# Mutating a minibinder against a Haliscomenobacter GCN5-related N-acetyltransferase

Target acetyltransferase: MENNIEIQAVQSHELPFLVQMSRDTFVHNYAHLNEPIFFQQYLDKAFDPEQVAAEWSDPLNRFFWVKVNGEYAGYCKLMLGAAVKGLEAAGTQVLEIQRIYVLDAYQKLGLGKLMLQKALAIAAENELTWIWLGVWEDNHKAINWYTSQGFEPFGEHTFWMGDDPQRDWLMRRKV

Starting binder, 63 residues: QPMTYLEQLDDIARRAVLTKDPKVRQALKEERLRLLDEMKHTPEGLAALREYRRQQESAGLFA

Here is the predicted structure of the unmutated complex.
Amino acid sequence: MENNIEIQAVQSHELPFLVQMSRDTFVHNYAHLNEPIFFQQYLDKAFDPEQVAAEWSDPLNRFFWVKVNGEYAGYCKLMLGAAVKGLEAAGTQVLEIQRIYVLDAYQKLGLGKLMLQKALAIAAENELTWIWLGVWEDNHKAINWYTSQGFEPFGEHTFWMGDDPQRDWLMRRKV
Amino acid sequence: QPMTYLEQLDDIARRAVLTKDPKVRQALKEERLRLLDEMKHTPEGLAALREYRRQQESAGLFA
Repeated sequence: MENNIEIQAVQSHELPFLVQMSRDTFVHNYAHLNEPIFFQQYLDKAFDPEQVAAEWSDPLNRFFWVKVNGEYAGYCKLMLGAAVKGLEAAGTQVLEIQRIYVLDAYQKLGLGKLMLQKALAIAAENELTWIWLGVWEDNHKAINWYTSQGFEPFGEHTFWMGDDPQRDWLMRRKV
Repeated sequence: QPMTYLEQLDDIARRAVLTKDPKVRQALKEERLRLLDEMKHTPEGLAALREYRRQQESAGLFA
């Protein structure tokens, strides 16, 4: 049995659903790993409908769905052209993966790799030379997966879950 | 030479992650909040806040 897998840009009429799904996937994956007060502080800011709409409207941001048999299975948020500490020689020739999520029901279908391949294609189409991301230091499964995809560490930064500071590793790969 | 707002925020964050003393960690969180509030009051601070907020992302694949 063969799945129909599609990658599609998020449209403006889908923004309320993007807010709902992105919030729900974040809660599902992280709420149990964080103190509730700090977690709620982050949720209220990061998934505010006006904030998400502003990000979607920014020409440097890219949002896309991955769908399986017409059903929403995950999403990806990218930022193009924002220089990053540790890649100064590349300047603005960088693409950041800011968010990448696959719903539990759609795991083990290779959707993470397909979304990464889409991000690499976008980077190539825009003549960018590096793709990079920050990943929570305790997310060993994700770190191992990115390493298997050719990413390597190049630095660190702090991610604030509300008032709770967490260390992310910065990982990079050539396009 | 004076640190930029973004450099100050980065220094606070690095020290907050590394300390094991809860009183020092709390003092650093309060210092961060004071700095963020100070930044709201000038054009230079507002520009730094926009960049800072843009940098607050973390990518993860989850199953």

The binder had three helices and a C-terminal tail. Its first two helices sat against target residues T158 to R167, while the tail reached into a region lined by target strand residues I97 to Y101 and G134, and helix residues Y30 and W145. All structures and outcomes here were predicted computationally, and none was measured.

Each step was made on the working design, meaning the best variant so far, and compared with it.

## Step 1: L61V

L61V was predicted to be neutral and was not kept. In the tail, leucine had rested against target I100 and W145, whereas the shorter valine met target N29. The position seemed to tolerate either aliphatic side chain.

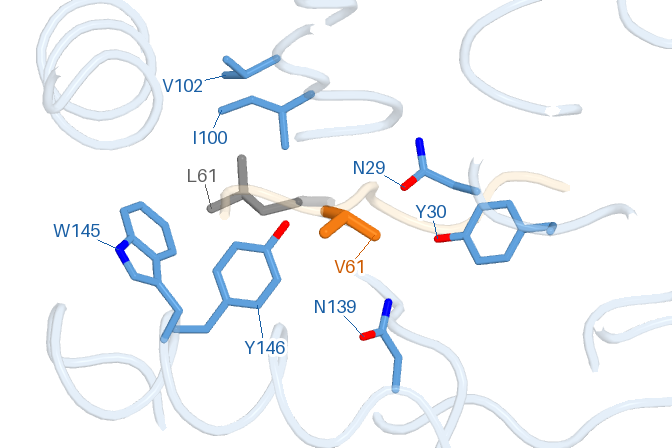
L61V near target N29, I100 and W145, with the old side chain in gray, the new one in orange and target residues in blue. Only one of the repeated predictions is pictured each time, with dashes for its possible hydrogen bonds; the text goes by what most predictions agree on, which may be fewer bonds.

## Step 2: K29I

The modelled interface improved with K29I, which entered the working design. The helix 2 lysine had only grazed the target, but isoleucine settled against target W160 and D163. A compact hydrophobic group probably suited the tryptophan better than a flexible, charged one. Binder R54 also gained a salt bridge to target D58.

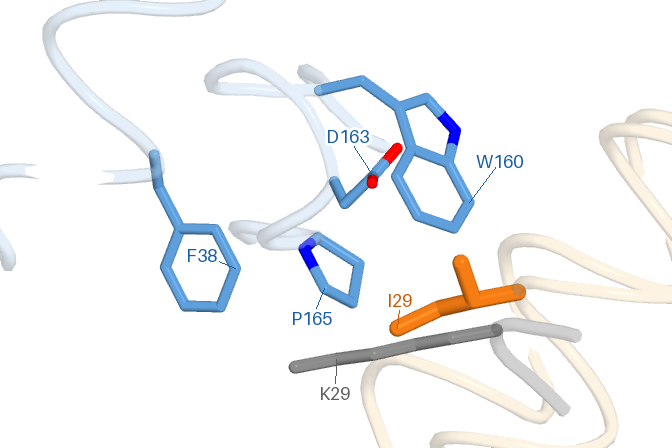
K29I with target F38, W160, D163 and P165.

## Step 3: R54L

Predicted affinity was lower with R54L, so arginine stayed. From helix 3, it had paired with target D58, leaned on target M79 and hydrogen-bonded through its backbone to target Q98. Leucine held no consistent contact, suggesting that arginine's reach and charge were useful here.

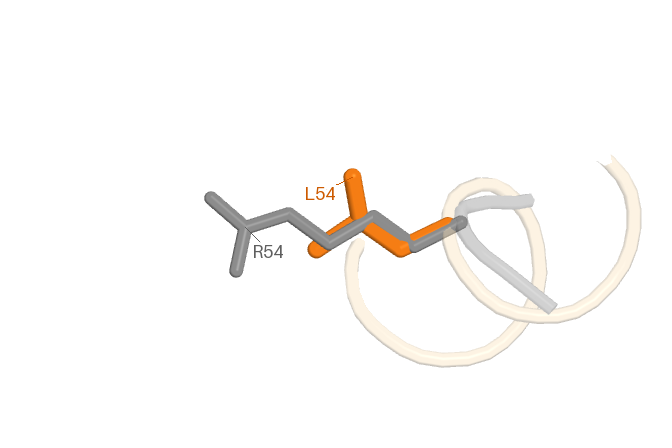
R54L, with the old binder superimposed on the new pose and no target residue near enough to draw.

## Step 4: F62P

F62P was predicted to be beneficial and was carried forward. Both residues contacted target I100, G112 and W145, but proline exchanged target V102 for Y146. Its small ring may have fitted this largely nonpolar pocket more snugly while restraining the tail's backbone.

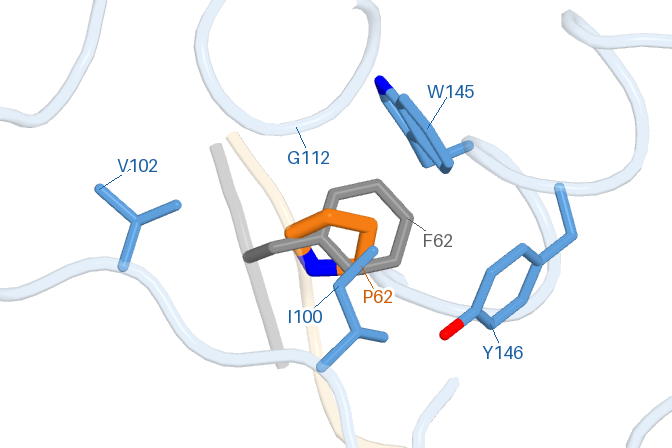
F62P among target I100, V102, G112, W145 and Y146.

## Step 5: A59N

With A59N, the modelled interface deteriorated sharply, and alanine was retained. Asparagine preserved the tail's backbone hydrogen bond to target G134 and added bonds to target I97 and Y146, but gave up alanine's contact with target L133. Meanwhile, binder G60 lost its own bond to target Y146, and binder P62 lost contact with target G112. The larger, polar side chain probably disturbed its neighbours more than the new bonds could repay.

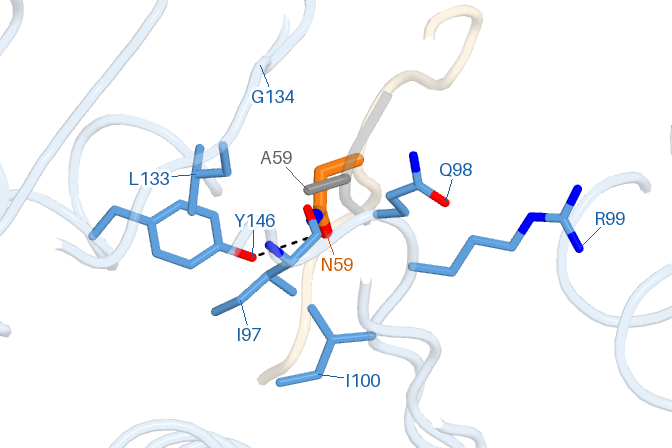
A59N beside target I97, L133, G134 and Y146.

## Step 6: S58E and L61K

The variant carrying S58E and L61K was predicted to bind far worse and was dropped. In the tail, serine had touched target F159 and hydrogen-bonded to target D168, while leucine lay against target K141 and A142.

The variant could not be placed reliably, leaving no new contacts to interpret. Glutamate may have been repelled by target D168, or lysine by target K141, but neither mutation was tried alone.

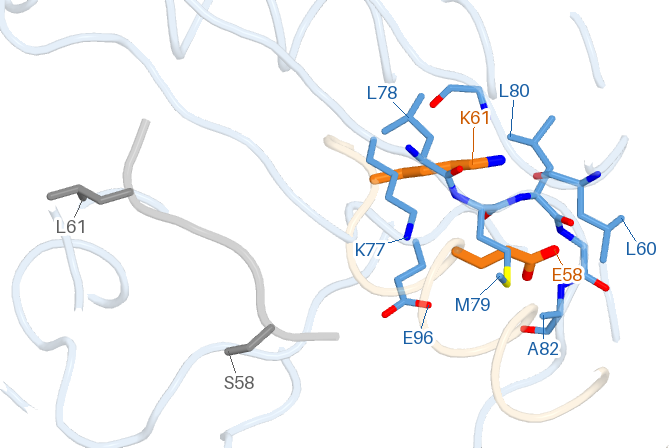
S58E and L61K, with the variant overlaid on the earlier design's pose and target K77, M79 and E96 among the residues drawn.

## Step 7: L33H

L33H was expected to help and joined the working design. Leucine on helix 2 had merely brushed target D163, whereas histidine formed a hydrogen bond with it. A polar side chain was plausibly a better partner for this acidic loop residue.

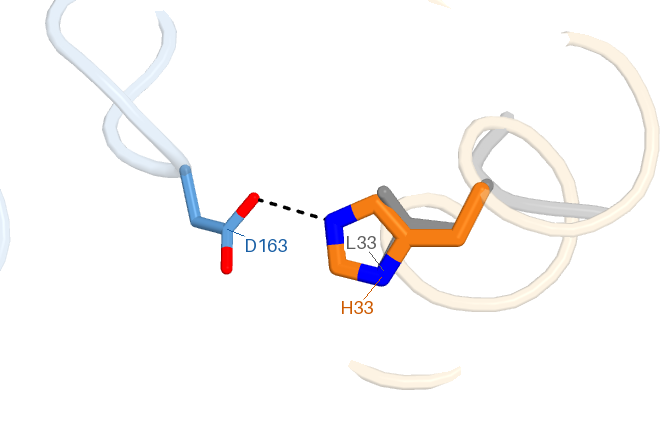
L33H next to target D163.

## Step 8: Q56H

Q56H was predicted to be deleterious and was set aside. At the start of the tail, glutamine had made glancing contact with target Y42 and T158 to W160. Histidine skimmed only target T158 and F159, and binder E57 gained a hydrogen bond to target Y42. These small shifts did not explain the result.

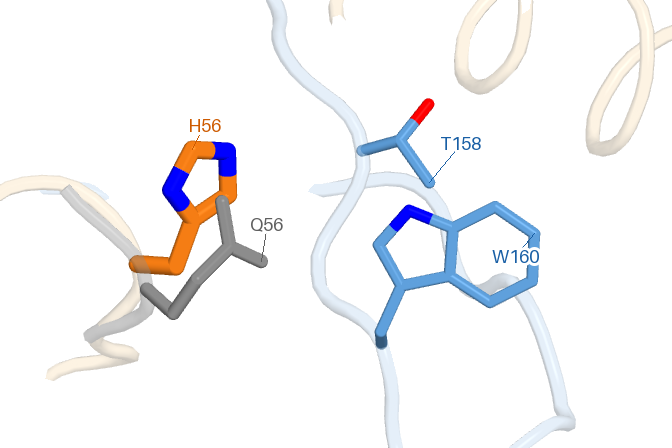
Q56H with target T158 and W160.

## Step 9: R32I

Predicted affinity was much lower after R32I, so the working design kept arginine. That helix 2 residue had lain against target W160, and with isoleucine the binder's placement became uncertain. A long, cationic side chain can stretch across a tryptophan ring, which a short, branched one probably could not do from here.

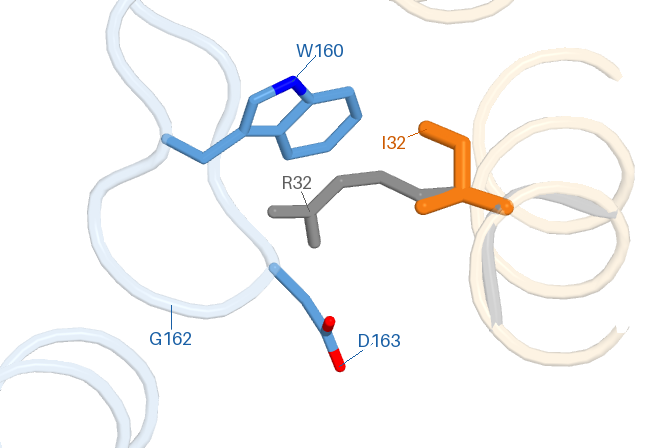
R32I overlaid on the earlier design's pose, with target W160, G162 and D163.

## Step 10: L18H and S58R

Together, L18H and S58R improved the modelled interface, and both were kept. On helix 1, histidine hydrogen-bonded to target E156, where leucine had lacked a lasting partner.

In the tail, arginine kept serine's contact with target F159 and replaced its hydrogen bond to target D168 with a salt bridge. It also lay against target Y30 and W136, hydrogen-bonded to target Q166, and bonded through its backbone to target Q98 and Y101. An aromatic pocket containing an acid is a natural setting for arginine, although the gain could not be assigned to either mutation alone.

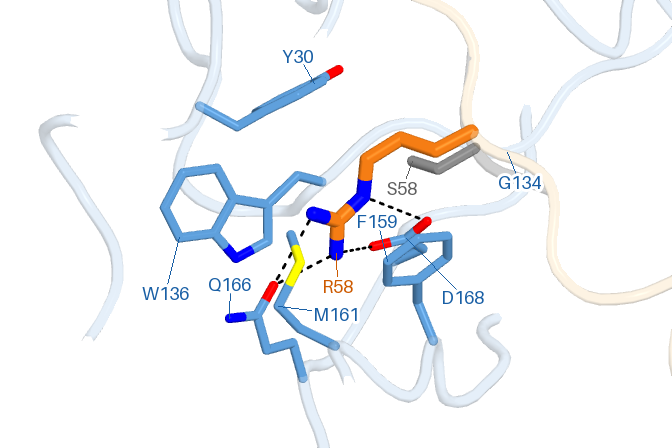
S58R among target Y30, W136, F159, Q166 and D168.

## Step 11: R58K

R58K was expected to hurt and was not adopted. Lysine retained the aromatic contacts and the salt bridge to target D168. However, backbone hydrogen bonds disappeared between position 58 and target Q98, and between binder G60 and target I100. Charge was apparently only part of the story, and arginine's flat guanidinium group may have seated the tail better along the target strand.

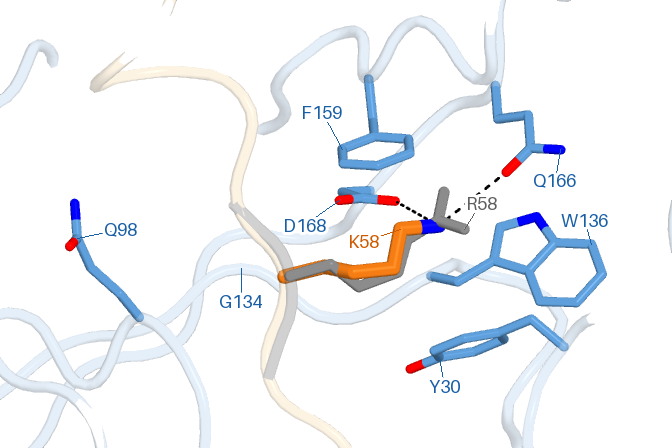
R58K with target Y30, Q98, W136, F159 and D168.

## Step 12: R53E

R53E left predicted affinity about the same, so arginine remained. On helix 3, its hydrogen bond to target Q51 gave way to a salt bridge between glutamate and target K45, while binder G60 lost its bond to target I100. Having a partner available for either side chain may explain why the charge reversal was tolerated.

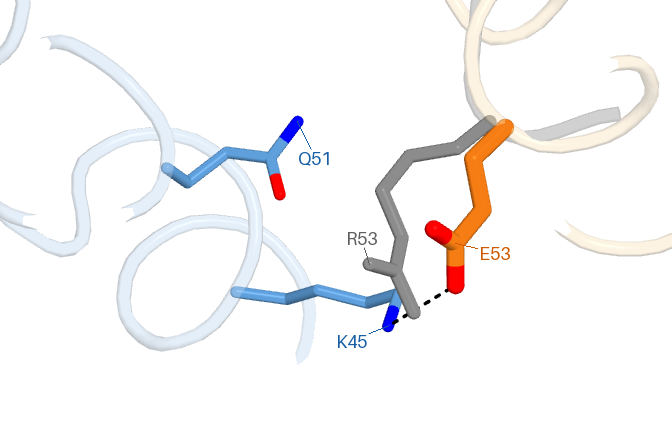
R53E with target K45 and Q51.

## Step 13: P62R

P62R was predicted to be strongly deleterious and was discarded. Proline had nestled against target I100, W145 and Y146, with a backbone hydrogen bond to target G112. The arginine variant had no dependable placement. A pocket that accommodated phenylalanine and proline was probably a poor home for a long, charged side chain.

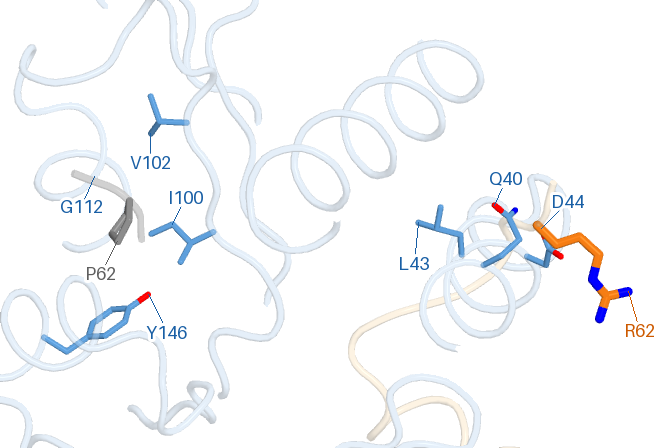
P62R superimposed on the earlier design's pose, with target I100, V102, G112 and Y146.

## Step 14: A63S

The A63S variant was predicted to bind about equally well and was not carried forward. The terminal alanine had only light contacts. Serine added a hydrogen bond to target Q107, but binder G60 lost its backbone bond to target I100, so the changes may have offset each other.

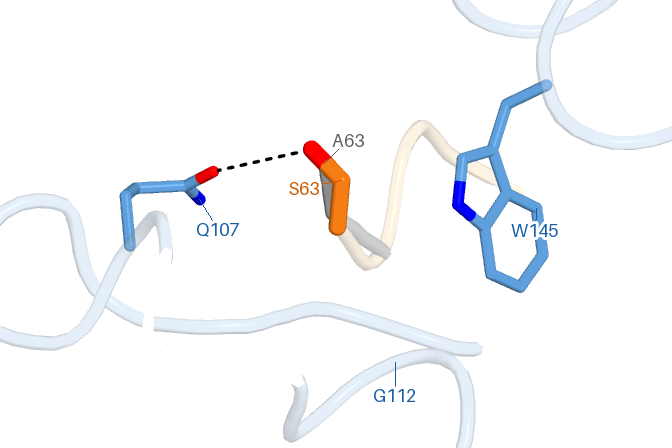
A63S near target Q107, G112 and W145.

## Step 15: D10Y and A13L

The modelled interface deteriorated greatly with D10Y and A13L, and neither helix 1 mutation was kept. Aspartate had been at the edge of contact with target K85, and tyrosine found no stable partner. Leucine still met target T158 and W160 but lacked alanine's backbone hydrogen bond to T158.

Further along, binder V17 lost target P165 and Q166, and binder H18 lost target E156. Extra bulk may have shifted the helix, though the two mutations' effects could not be separated.

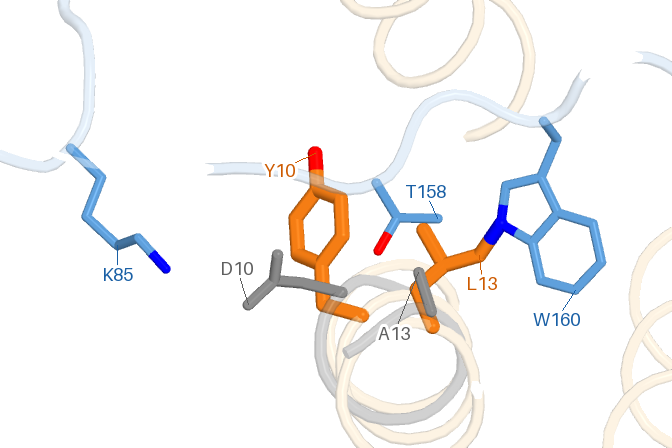
D10Y and A13L with target K85, T158 and W160.

## Step 16: R32K

R32K was predicted to be neutral, leaving the working design unchanged. Like arginine at this stage, lysine lay against target W160 and formed a salt bridge with target D163. It also hydrogen-bonded to the backbone of target G162. Set beside R32I, this suggested that length and positive charge were the important features.

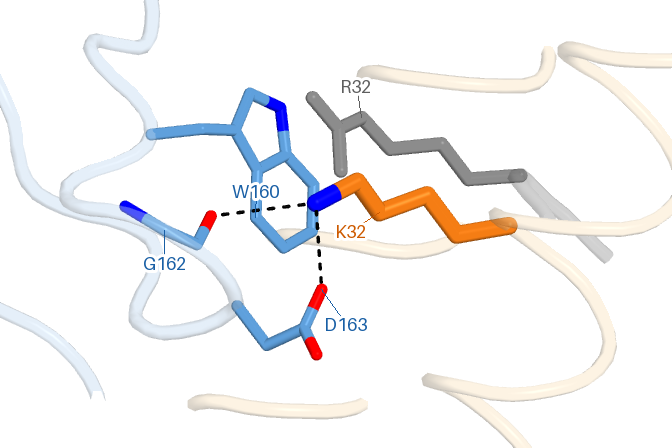
R32K beside target W160, G162 and D163.

## The final design

The best design overall came from step 10. It carried L18H, K29I, L33H, S58R and F62P, and was predicted to bind far better than the start.

Final binder: QPMTYLEQLDDIARRAVHTKDPKVRQALIEERHRLLDEMKHTPEGLAALREYRRQQERAGLPA

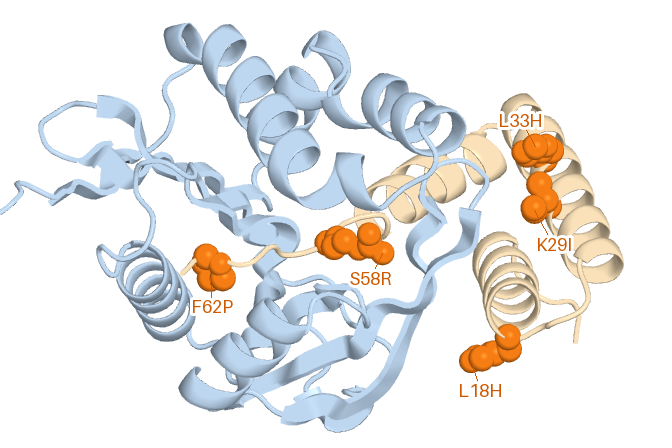
The whole final complex, with the target in pale blue, the binder in pale orange and side chains that differ from the start as orange spheres.

## What this target wants from a binder

The predictions favored a closely fitted tail, held by backbone hydrogen bonds to target Q98, I100, G112 and G134. They preferred arginine at binder position 58, among aromatic residues and facing target D168, with a small alanine at 59 and proline in the nonpolar pocket at 62. Just before the tail, binder R54 supplied a partner for target D58.

Around target W160 and D163, they favored a hydrophobic isoleucine at binder position 29, arginine or lysine at 32, and a hydrogen-bonding histidine at 33. Binder A13, V17 and H18 tied helix 1 to the adjoining target strands. Positions 53, 61 and 63 tolerated the single mutations tried.

The predictions argued against replacing binder R32 or R54 with shorter hydrophobic residues, and against histidine at 56, lysine for arginine at 58, asparagine at 59 or arginine at 62. They also disfavored S58E with L61K, and added bulk at 10 and 13, though only as pairs.